# Side-chain swaps in a minibinder against a DUF4143 domain

A leucine in the target's first strand sits where the binder's sheet and helix converge. The target is a DUF4143 domain-containing protein from Actinomycetes, and the binder is an 87-residue miniprotein. All structures and binding changes described here are computed, and none is confirmed by measurement.

Target sequence: MDVILENRQRQVVAIEVKAASTVRSDDFTGLRRVADRLGDDLIAGIVLYTGTSTLPFGDRMRAVPVSALWQL

Starting binder: ESRKKWKIRIKIRNPNNGREEEVTIYLTYDRKKGILRIRVELNKEELDEWEGELKVSEDEEEKLMLLIGAAIFAAIEIRLEQRASSS

Modelled complex:
């Protein structure tokens, strides 16, 4: 787990960074463990990767391309 | 100074009302403490403030802050999608 961000209401965004262009369901094992512990307090579990598309990996779980913001 | 700041500005369409809105993400990283603070504004109104521990080498700070900005934006999108689907 690379980054845990918490707001004042104890709601959490958990982030992992993967230096790869591919993501698999196993990359979310740690994030799903956090979701099991926190329940609705987990807002999102995000794996950042070097691919091109935002991909869903279940409830509140997304793989997000790092390049998306560099074009802004 | 041990603190650096980044600002990311993103225009989105709000799925609840169809309006174009502006999300601004401010990141402040305190290198000595290893603490990242993130403040998010929607249409210049504060939406939320996040804090977490982070250790990063100086030469990777800008790259990692952009990565974290992308993750926060995705989290905001997830929250907006949930509101739309629950109504």
């Amino acid at each position: 787990m690379d980054v845990i961000l918490e707001n004042r209401q104890r709601q959490v965004v958990a982030i992992e960074v993967k230096a790869a262009s591919t993501v698999r369901s196993d990359d979310f094992t740690g994030l799903r463990r956090v979701a099991d512990r926190l329940g609705d307090d987990l807002i999102a579990g995000i794996v950042l990767y070097t691919g091109t598309s935002t991909l869903p990996f279940g409830d509140r779980m997304r793989a997000v391309p790092v390049s998306a913001l560099w074009q802004l | 100074e041990s603190r650096k700041k980044w600002k990311i500005r993103i225009k989105i369409r709000n799925p609840n009302n169809g309006r174009e809105e502006e999300v601004t993400i401010y990141l402040t990283y305190d290198r000595k403490k290893g603490i990242l603070r993130i403040r998010v504004e929607l249409n210049k109104e504060e939406l939320d403030e996040w804090e977490g521990e982070l250790k990063v080498s100086e030469d990777e700070e800008e790259k990692l802050m952009l990565l974290i900005g992308a993750a926060i934006f995705a989290a905001i999108e997830i929250r907006l999608e949930q509101r739309a689907s629950s109504s």

Every swap is made in the binder and compared with the working design, the best one so far.

## The sheet and the ends of the interface

Step 1 combines Glu51Asp, Gly52Asp, Leu54Met and Glu81Lys. In the fourth strand, Glu51 forms a backbone hydrogen bond with target Glu6, and Gly52 grazes target Ile4 and Leu5. Loop residue Leu54 brushes target Val3, while helical Glu81 makes a salt bridge with target Arg62. If tested, this variant should come out far behind the working design. No reliable pose emerges. Crowding at position 52 or charge repulsion at 81 could be responsible.

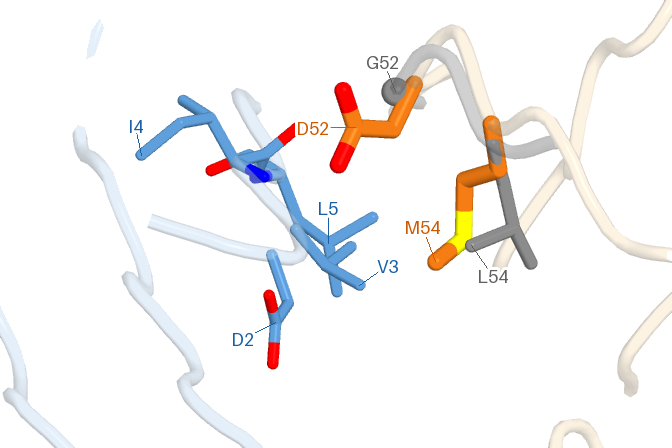
Gly52Asp and Leu54Met overlaid on the earlier pose near target Val3, Ile4 and Leu5, with old side chains gray, new ones orange and target residues blue. These views use one predicted model apiece and draw its polar contacts as dashes; only those that persist from model to model count as bonds in the text.

Step 2, Ile10Lys, replaces a first-strand residue lying against target Leu69 and Leu72. The prediction makes it a winner by a wide margin, and it enters the working design. Lys10 keeps only Leu72, while binder Leu66, Ile68 and Gln82 pick up target Leu69, Val3 and Arg60, respectively. A flexible side chain with a charged tip may suit this position and let the helix settle.

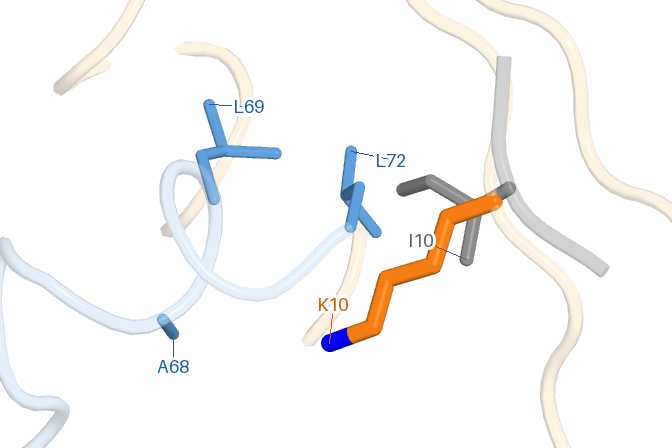
Ile10Lys beside target Ala68, Leu69 and Leu72.

Step 3 brings Glu53Arg, Ala75Gln, Arg79Met and Glu81Leu. Strand residue Glu53 skims target Ile4. On the helix, Ala75 touches target Val13, Arg79 hydrogen-bonds to target Gln11 and rests on Ile43, and Glu81 pairs with target Arg62. Predicted binding is reduced. Gln75 gains a hydrogen bond to target Arg62, but Met79 and Leu81 hold no lasting contact, so the lost polar pairings may outweigh the new one.

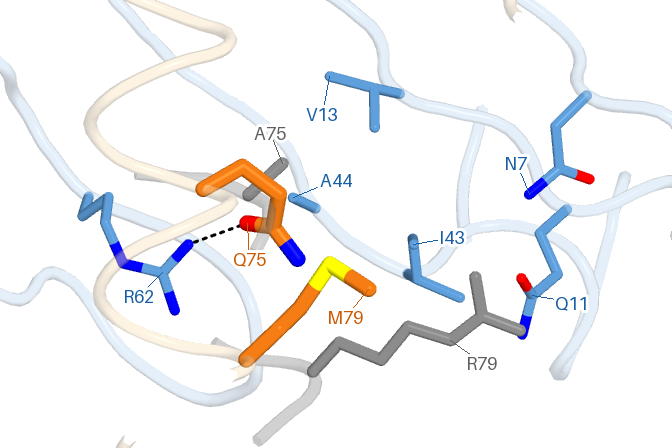
Ala75Gln and Arg79Met near target Gln11, Val13, Ile43 and Arg62.

Step 4 joins Leu36Ile, Trp50Gln, Gly52Arg and Ala70Leu. Third-strand Leu36 and Gly52 lie just within reach of target Leu5, and helical Ala70 meets target Leu69. Trp50, in the fourth strand, covers target Leu5 to Asn7, Gln11 to Val13, and Ile43. The variant behaves in the model as a severely compromised binder, without a dependable pose. Losing the aromatic ring is a plausible cause, although no swap is isolated.

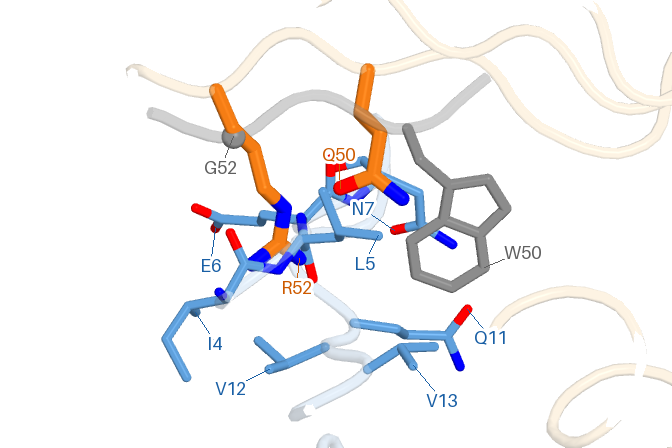
Trp50Gln and Gly52Arg overlaid on the earlier pose near target Leu5, Glu6, Asn7 and Val13.

Step 5 comprises Glu46Asp, Leu67Tyr, Phe73Trp and Ala75Gln. Fourth-strand Glu46 forms a salt bridge with target Arg8, and helical Leu67, Phe73 and Ala75 touch target Val66, Leu69 and Val13, respectively. With these swaps, predicted binding is greatly weakened. Tyr67 adds target Val17, Trp73 adds target Leu72 and Gln75 bonds to target Arg62, but the shorter Asp46 loses its bridge. Several contacts elsewhere also lapse, suggesting that the added bulk shifts the helix.

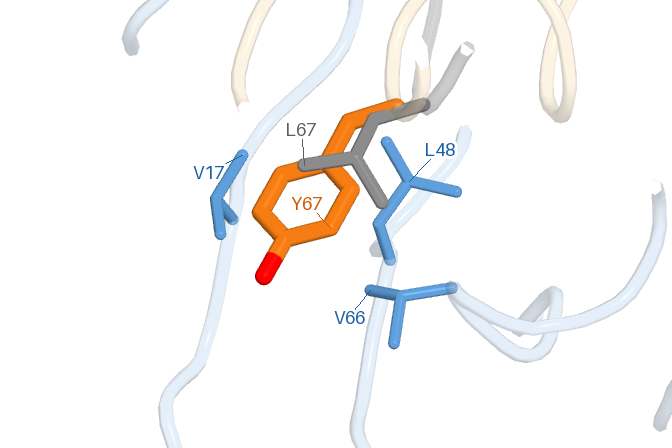
Leu67Tyr among target Val17, Leu48 and Val66.

Step 6, Leu36Asp, changes the third-strand residue that grazes target Leu5. It should come out behind the working design. Asp36 has no stable target contact, and binder Arg79 loses its hydrogen bond to target Gln11. A carboxylate is probably a poor fit in these nonpolar surroundings.

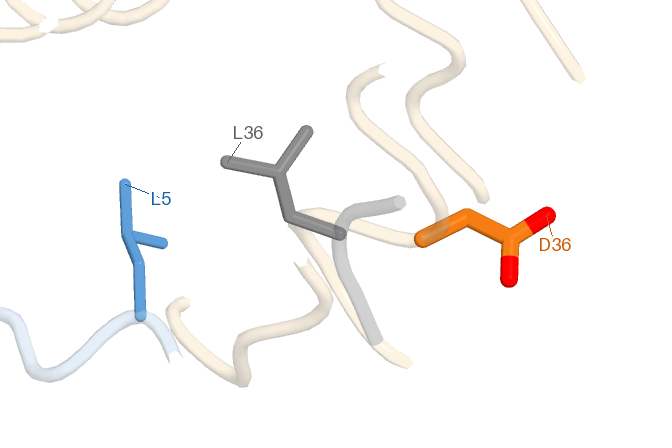
Leu36Asp near target Leu5.

Step 7, Lys10Met, removes the first-strand lysine that rests on target Leu72. The prediction marks it a loser for binding. Met10 touches target Leu69 instead. Since both isoleucine and methionine trail lysine, polarity seems to count for more here than hydrophobic contact with that leucine.

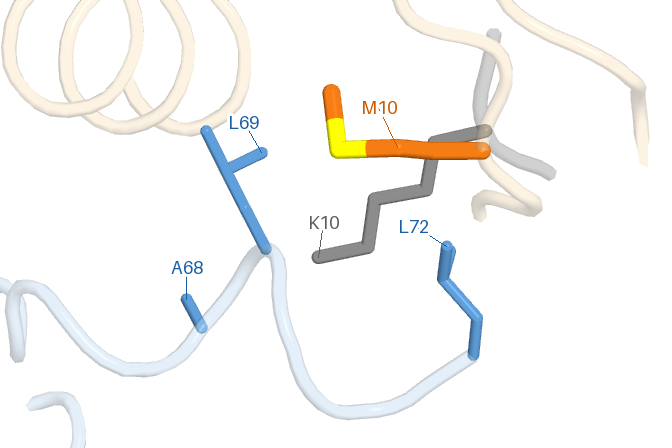
Lys10Met beside target Ala68, Leu69 and Leu72.

## The helix face and the paired strand

Step 8, Ala74Leu, enlarges a mid-helix residue in faint contact with target Ile46, Arg62 and Val64. Predicted binding is sharply reduced, and the complex has no trustworthy pose. The light contact of alanine evidently does not mean spare room, and leucine probably props the helix off the target's sheet.

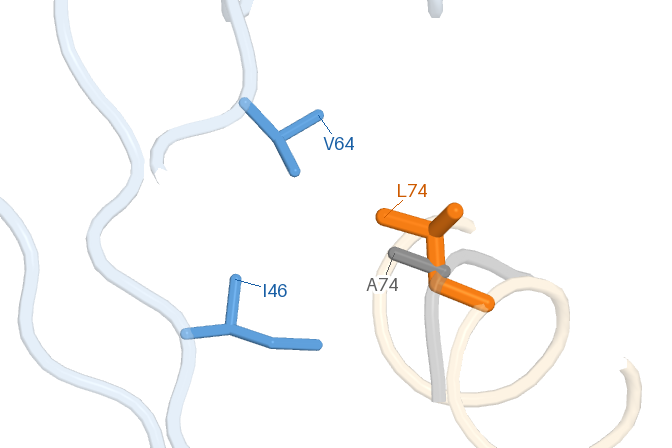
Ala74Leu against target Ile46 and Val64.

Step 9, Glu51Phe, alters the strand residue whose backbone bonds to target Glu6. The modelled variant is about equivalent to the working design and is not adopted. Phe51 keeps the bond, as expected of an interaction that needs no side chain. Binder Lys10 slips off target Leu72 at no evident cost, so that contact alone is unlikely to explain the lysine's advantage.

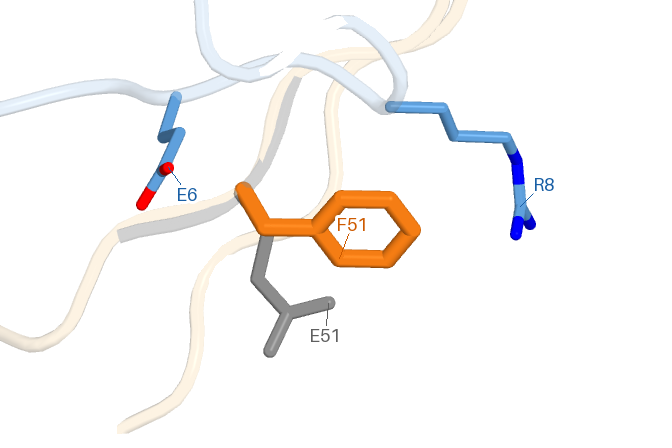
Glu51Phe near target Glu6 and Arg8.

Step 10, Leu66Arg, replaces a helix residue lying on target Leu69 and Trp70. When it is introduced, predicted binding is essentially unchanged, and leucine stays. Arg66 retains only Leu69. Its aliphatic stem may stand in for leucine, and the tryptophan contact appears dispensable.

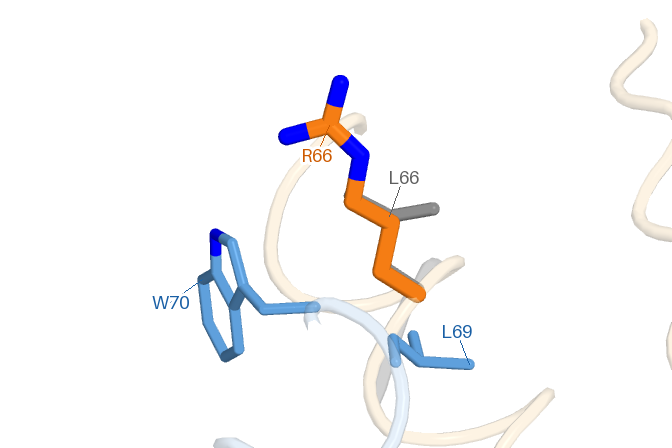
Leu66Arg beside target Leu69 and Trp70.

Step 11, Trp50Phe, shrinks the fourth-strand ring spread over target Leu5 to Asn7, Gln11 to Val13, and Ile43. If tested, it should come out ahead, and it is carried forward. Phe50 gives up target Gln11 and Val12 but keeps the rest. The smaller, wholly nonpolar ring may sit more comfortably among target Leu5, Val13 and Ile43.

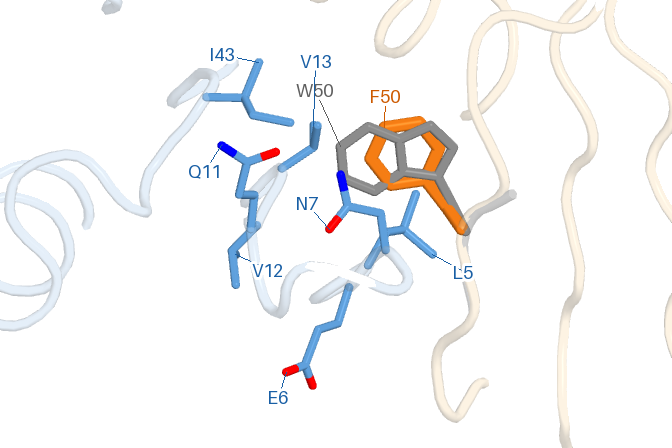
Trp50Phe among target Leu5, Asn7, Val13 and Ile43.

Step 12 combines Glu49Ser, Phe50Tyr, Ala71Trp and Arg79Pro. On the strand, Glu49 forms a salt bridge with target Arg8, next to the Phe50 patch. On the helix, Ala71 fits against target Ile15, Ile46 and Leu48, and Arg79 touches target Ile43. The prediction makes this set a heavy loser, with no credible pose. Tryptophan in a tight space and proline in a helix are both likely liabilities, so tyrosine cannot be judged separately.

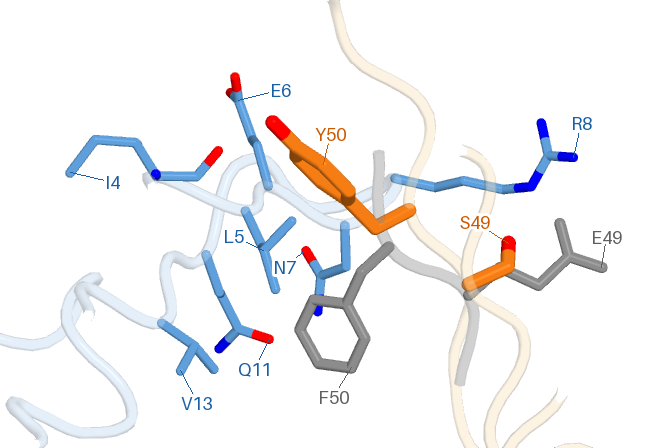
Phe50Tyr and Glu49Ser overlaid on the earlier pose near target Leu5, Asn7, Arg8 and Val13.

Step 13 makes Glu49Leu, Phe50Met, Gly52Ser and Leu54Pro along the fourth strand and following loop. The original residues respectively pair with target Arg8, cover the patch around target Leu5, graze target Ile4 and Leu5, and brush target Val3. Computed binding falls steeply. Ser52 bonds to the backbone of target Ile4 and meets Leu5, but Leu49 cannot form the salt bridge, Met50 misses target Ile43 and Pro54 holds no contact. These losses presumably dominate.

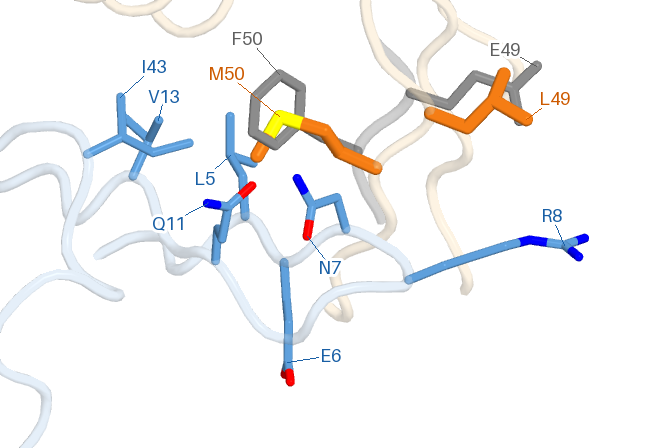
Phe50Met and Glu49Leu near target Leu5, Arg8, Val13 and Ile43.

Step 14, Ala75Leu, enlarges the helix residue facing target Val13. The variant is modelled as a compromised binder. Leu75 reaches target Ile43, but binder Phe50 and Arg79 both lose that residue, and Ile78 leaves target Arg60. Leucine appears to displace its neighbors, consistent with the setbacks in both variants carrying glutamine here.

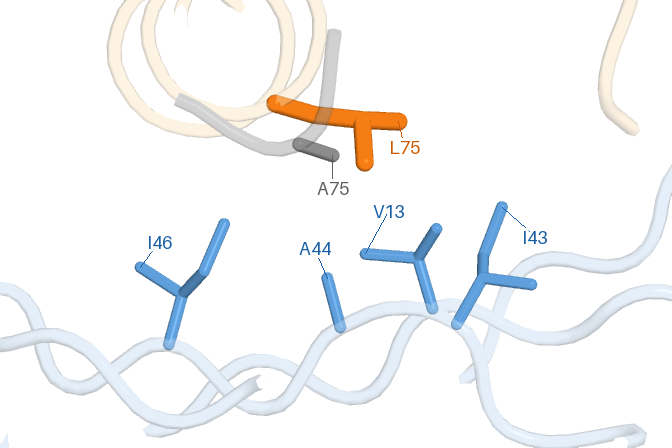
Ala75Leu among target Val13, Ile43, Ala44 and Ile46.

## The loops and the length of the helix

Step 15, Lys55Arg, changes a loop residue that only skims target Met1. Predicted binding is left much as it was, and lysine is retained. Arg55 is equally distant, and trading one positive side chain for another at the periphery probably changes little.

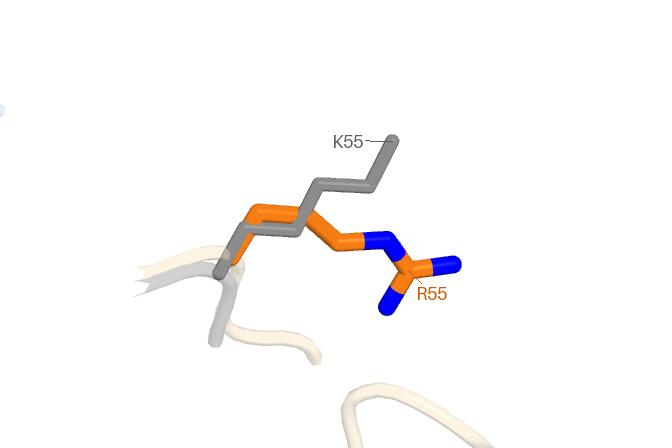
Lys55Arg, with no target residue close enough to be drawn.

Step 16 brings Asn16Ser, Glu62Asp, Ala70Leu and Gln82Arg. Loop residue Asn16 and helical Glu62 have no persistent target contact. Further along the helix, Ala70 now lightly touches target Leu48, Val64 and Leu69, and Gln82 grazes target Arg60. The variant should come out far ahead, and it becomes the working design.

Leu70 nestles against target Leu48, Val66, Ala68 and Leu69. Arg82 forms a salt bridge with target Asp59 and leans on Arg60 despite their like charges. Ser16 and Asp62 stay clear of the target. The filled hydrophobic hollow and new bridge are the likeliest contributors, but neither is isolated, and Ala70Leu also appears in the poorly rated step 4.

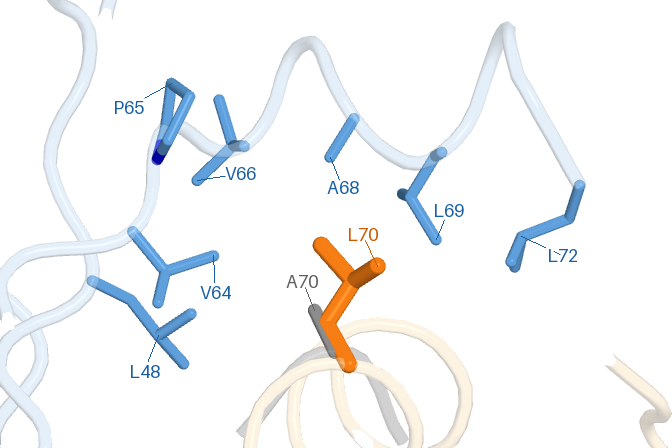
Ala70Leu among target Leu48, Val66, Ala68 and Leu69.

Step 17 joins Glu51Gly, Leu70Tyr, Ala71Glu and Ala74Gly. Glu51 supplies the backbone bond to target Glu6. On the helix, Leu70 fills the hollow beside target Leu48, Ala71 touches target Ile15 and Ile46, and Ala74 lies near target Val64. The prediction makes this a loser by a large margin, with no convincing pose. Burying a charge at position 71, overfilling position 70 or loosening the fold with glycines could each contribute.

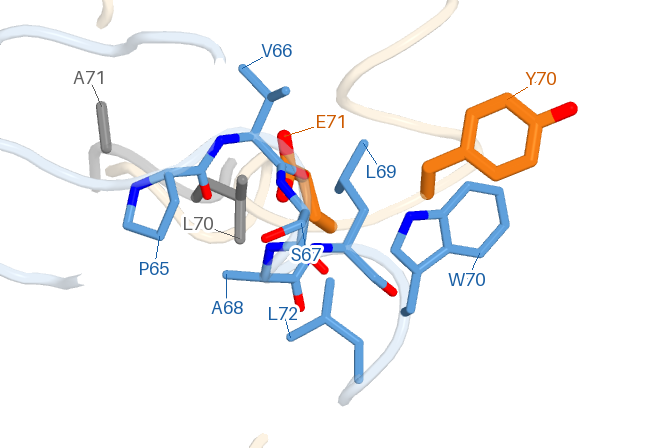
Leu70Tyr and Ala71Glu overlaid on the earlier pose near target Val66, Ala68 and Leu69.

Step 18 places Leu64Thr, Ile68Arg, Ala74Ile and Glu81Leu along the helix. Leu64 rests on target Met1 and Ile68 on target Val3, Ala74 skims target Ile46, Arg62 and Val64, and Glu81 pairs with target Arg62. Predicted binding is greatly reduced, and no pose can be assigned with confidence. Ile74 may crowd the interface as leucine seems to, while the other swaps remove nonpolar side chains and a salt-bridge partner.

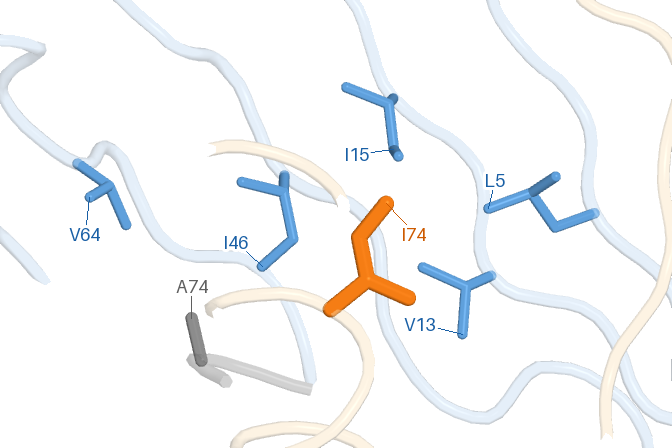
Ala74Ile overlaid on the earlier pose near target Ile15, Ile46 and Val64.

## The interface as a whole

The best design is that of step 16, carrying Ile10Lys, Asn16Ser, Trp50Phe, Glu62Asp, Ala70Leu and Gln82Arg. Its interface is modelled with confidence, and it is predicted to bind far better than the starting binder.

Final binder: ESRKKWKIRKKIRNPSNGREEEVTIYLTYDRKKGILRIRVELNKEELDEFEGELKVSEDEEDKLMLLIGLAIFAAIEIRLERRASSS

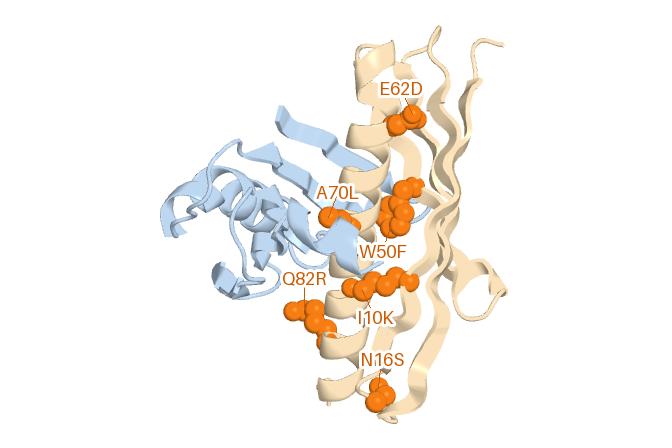
The final complex, with the target pale blue, the binder pale orange and side chains that differ from the start shown as orange spheres.

The predictions favor a strand that pairs with target Glu6 through the backbone of binder position 51, with phenylalanine at 50 covering target Leu5, Val13 and Ile43. On the helix they favor small residues at 74 and 75, and probably 71. The best design flanks these with nonpolar side chains at 64, 67, 68, 72 and 73, and with leucine at 70 against target Leu48 and Leu69.

Around this core, the predictions favor lysine at binder position 10. Less directly, they support charges that complement the target: binder Glu49 for Arg8, Glu81 for Arg62 and Arg82 for Asp59. Binder positions 51, 55 and 66 each tolerate the single swap tried. The changes to avoid are bulk at 74 or 75, an acid at 36 and a hydrophobic replacement for Lys10. Replacing Gly52 or removing a salt bridge also looks unfavorable, although that evidence comes only from combined swaps.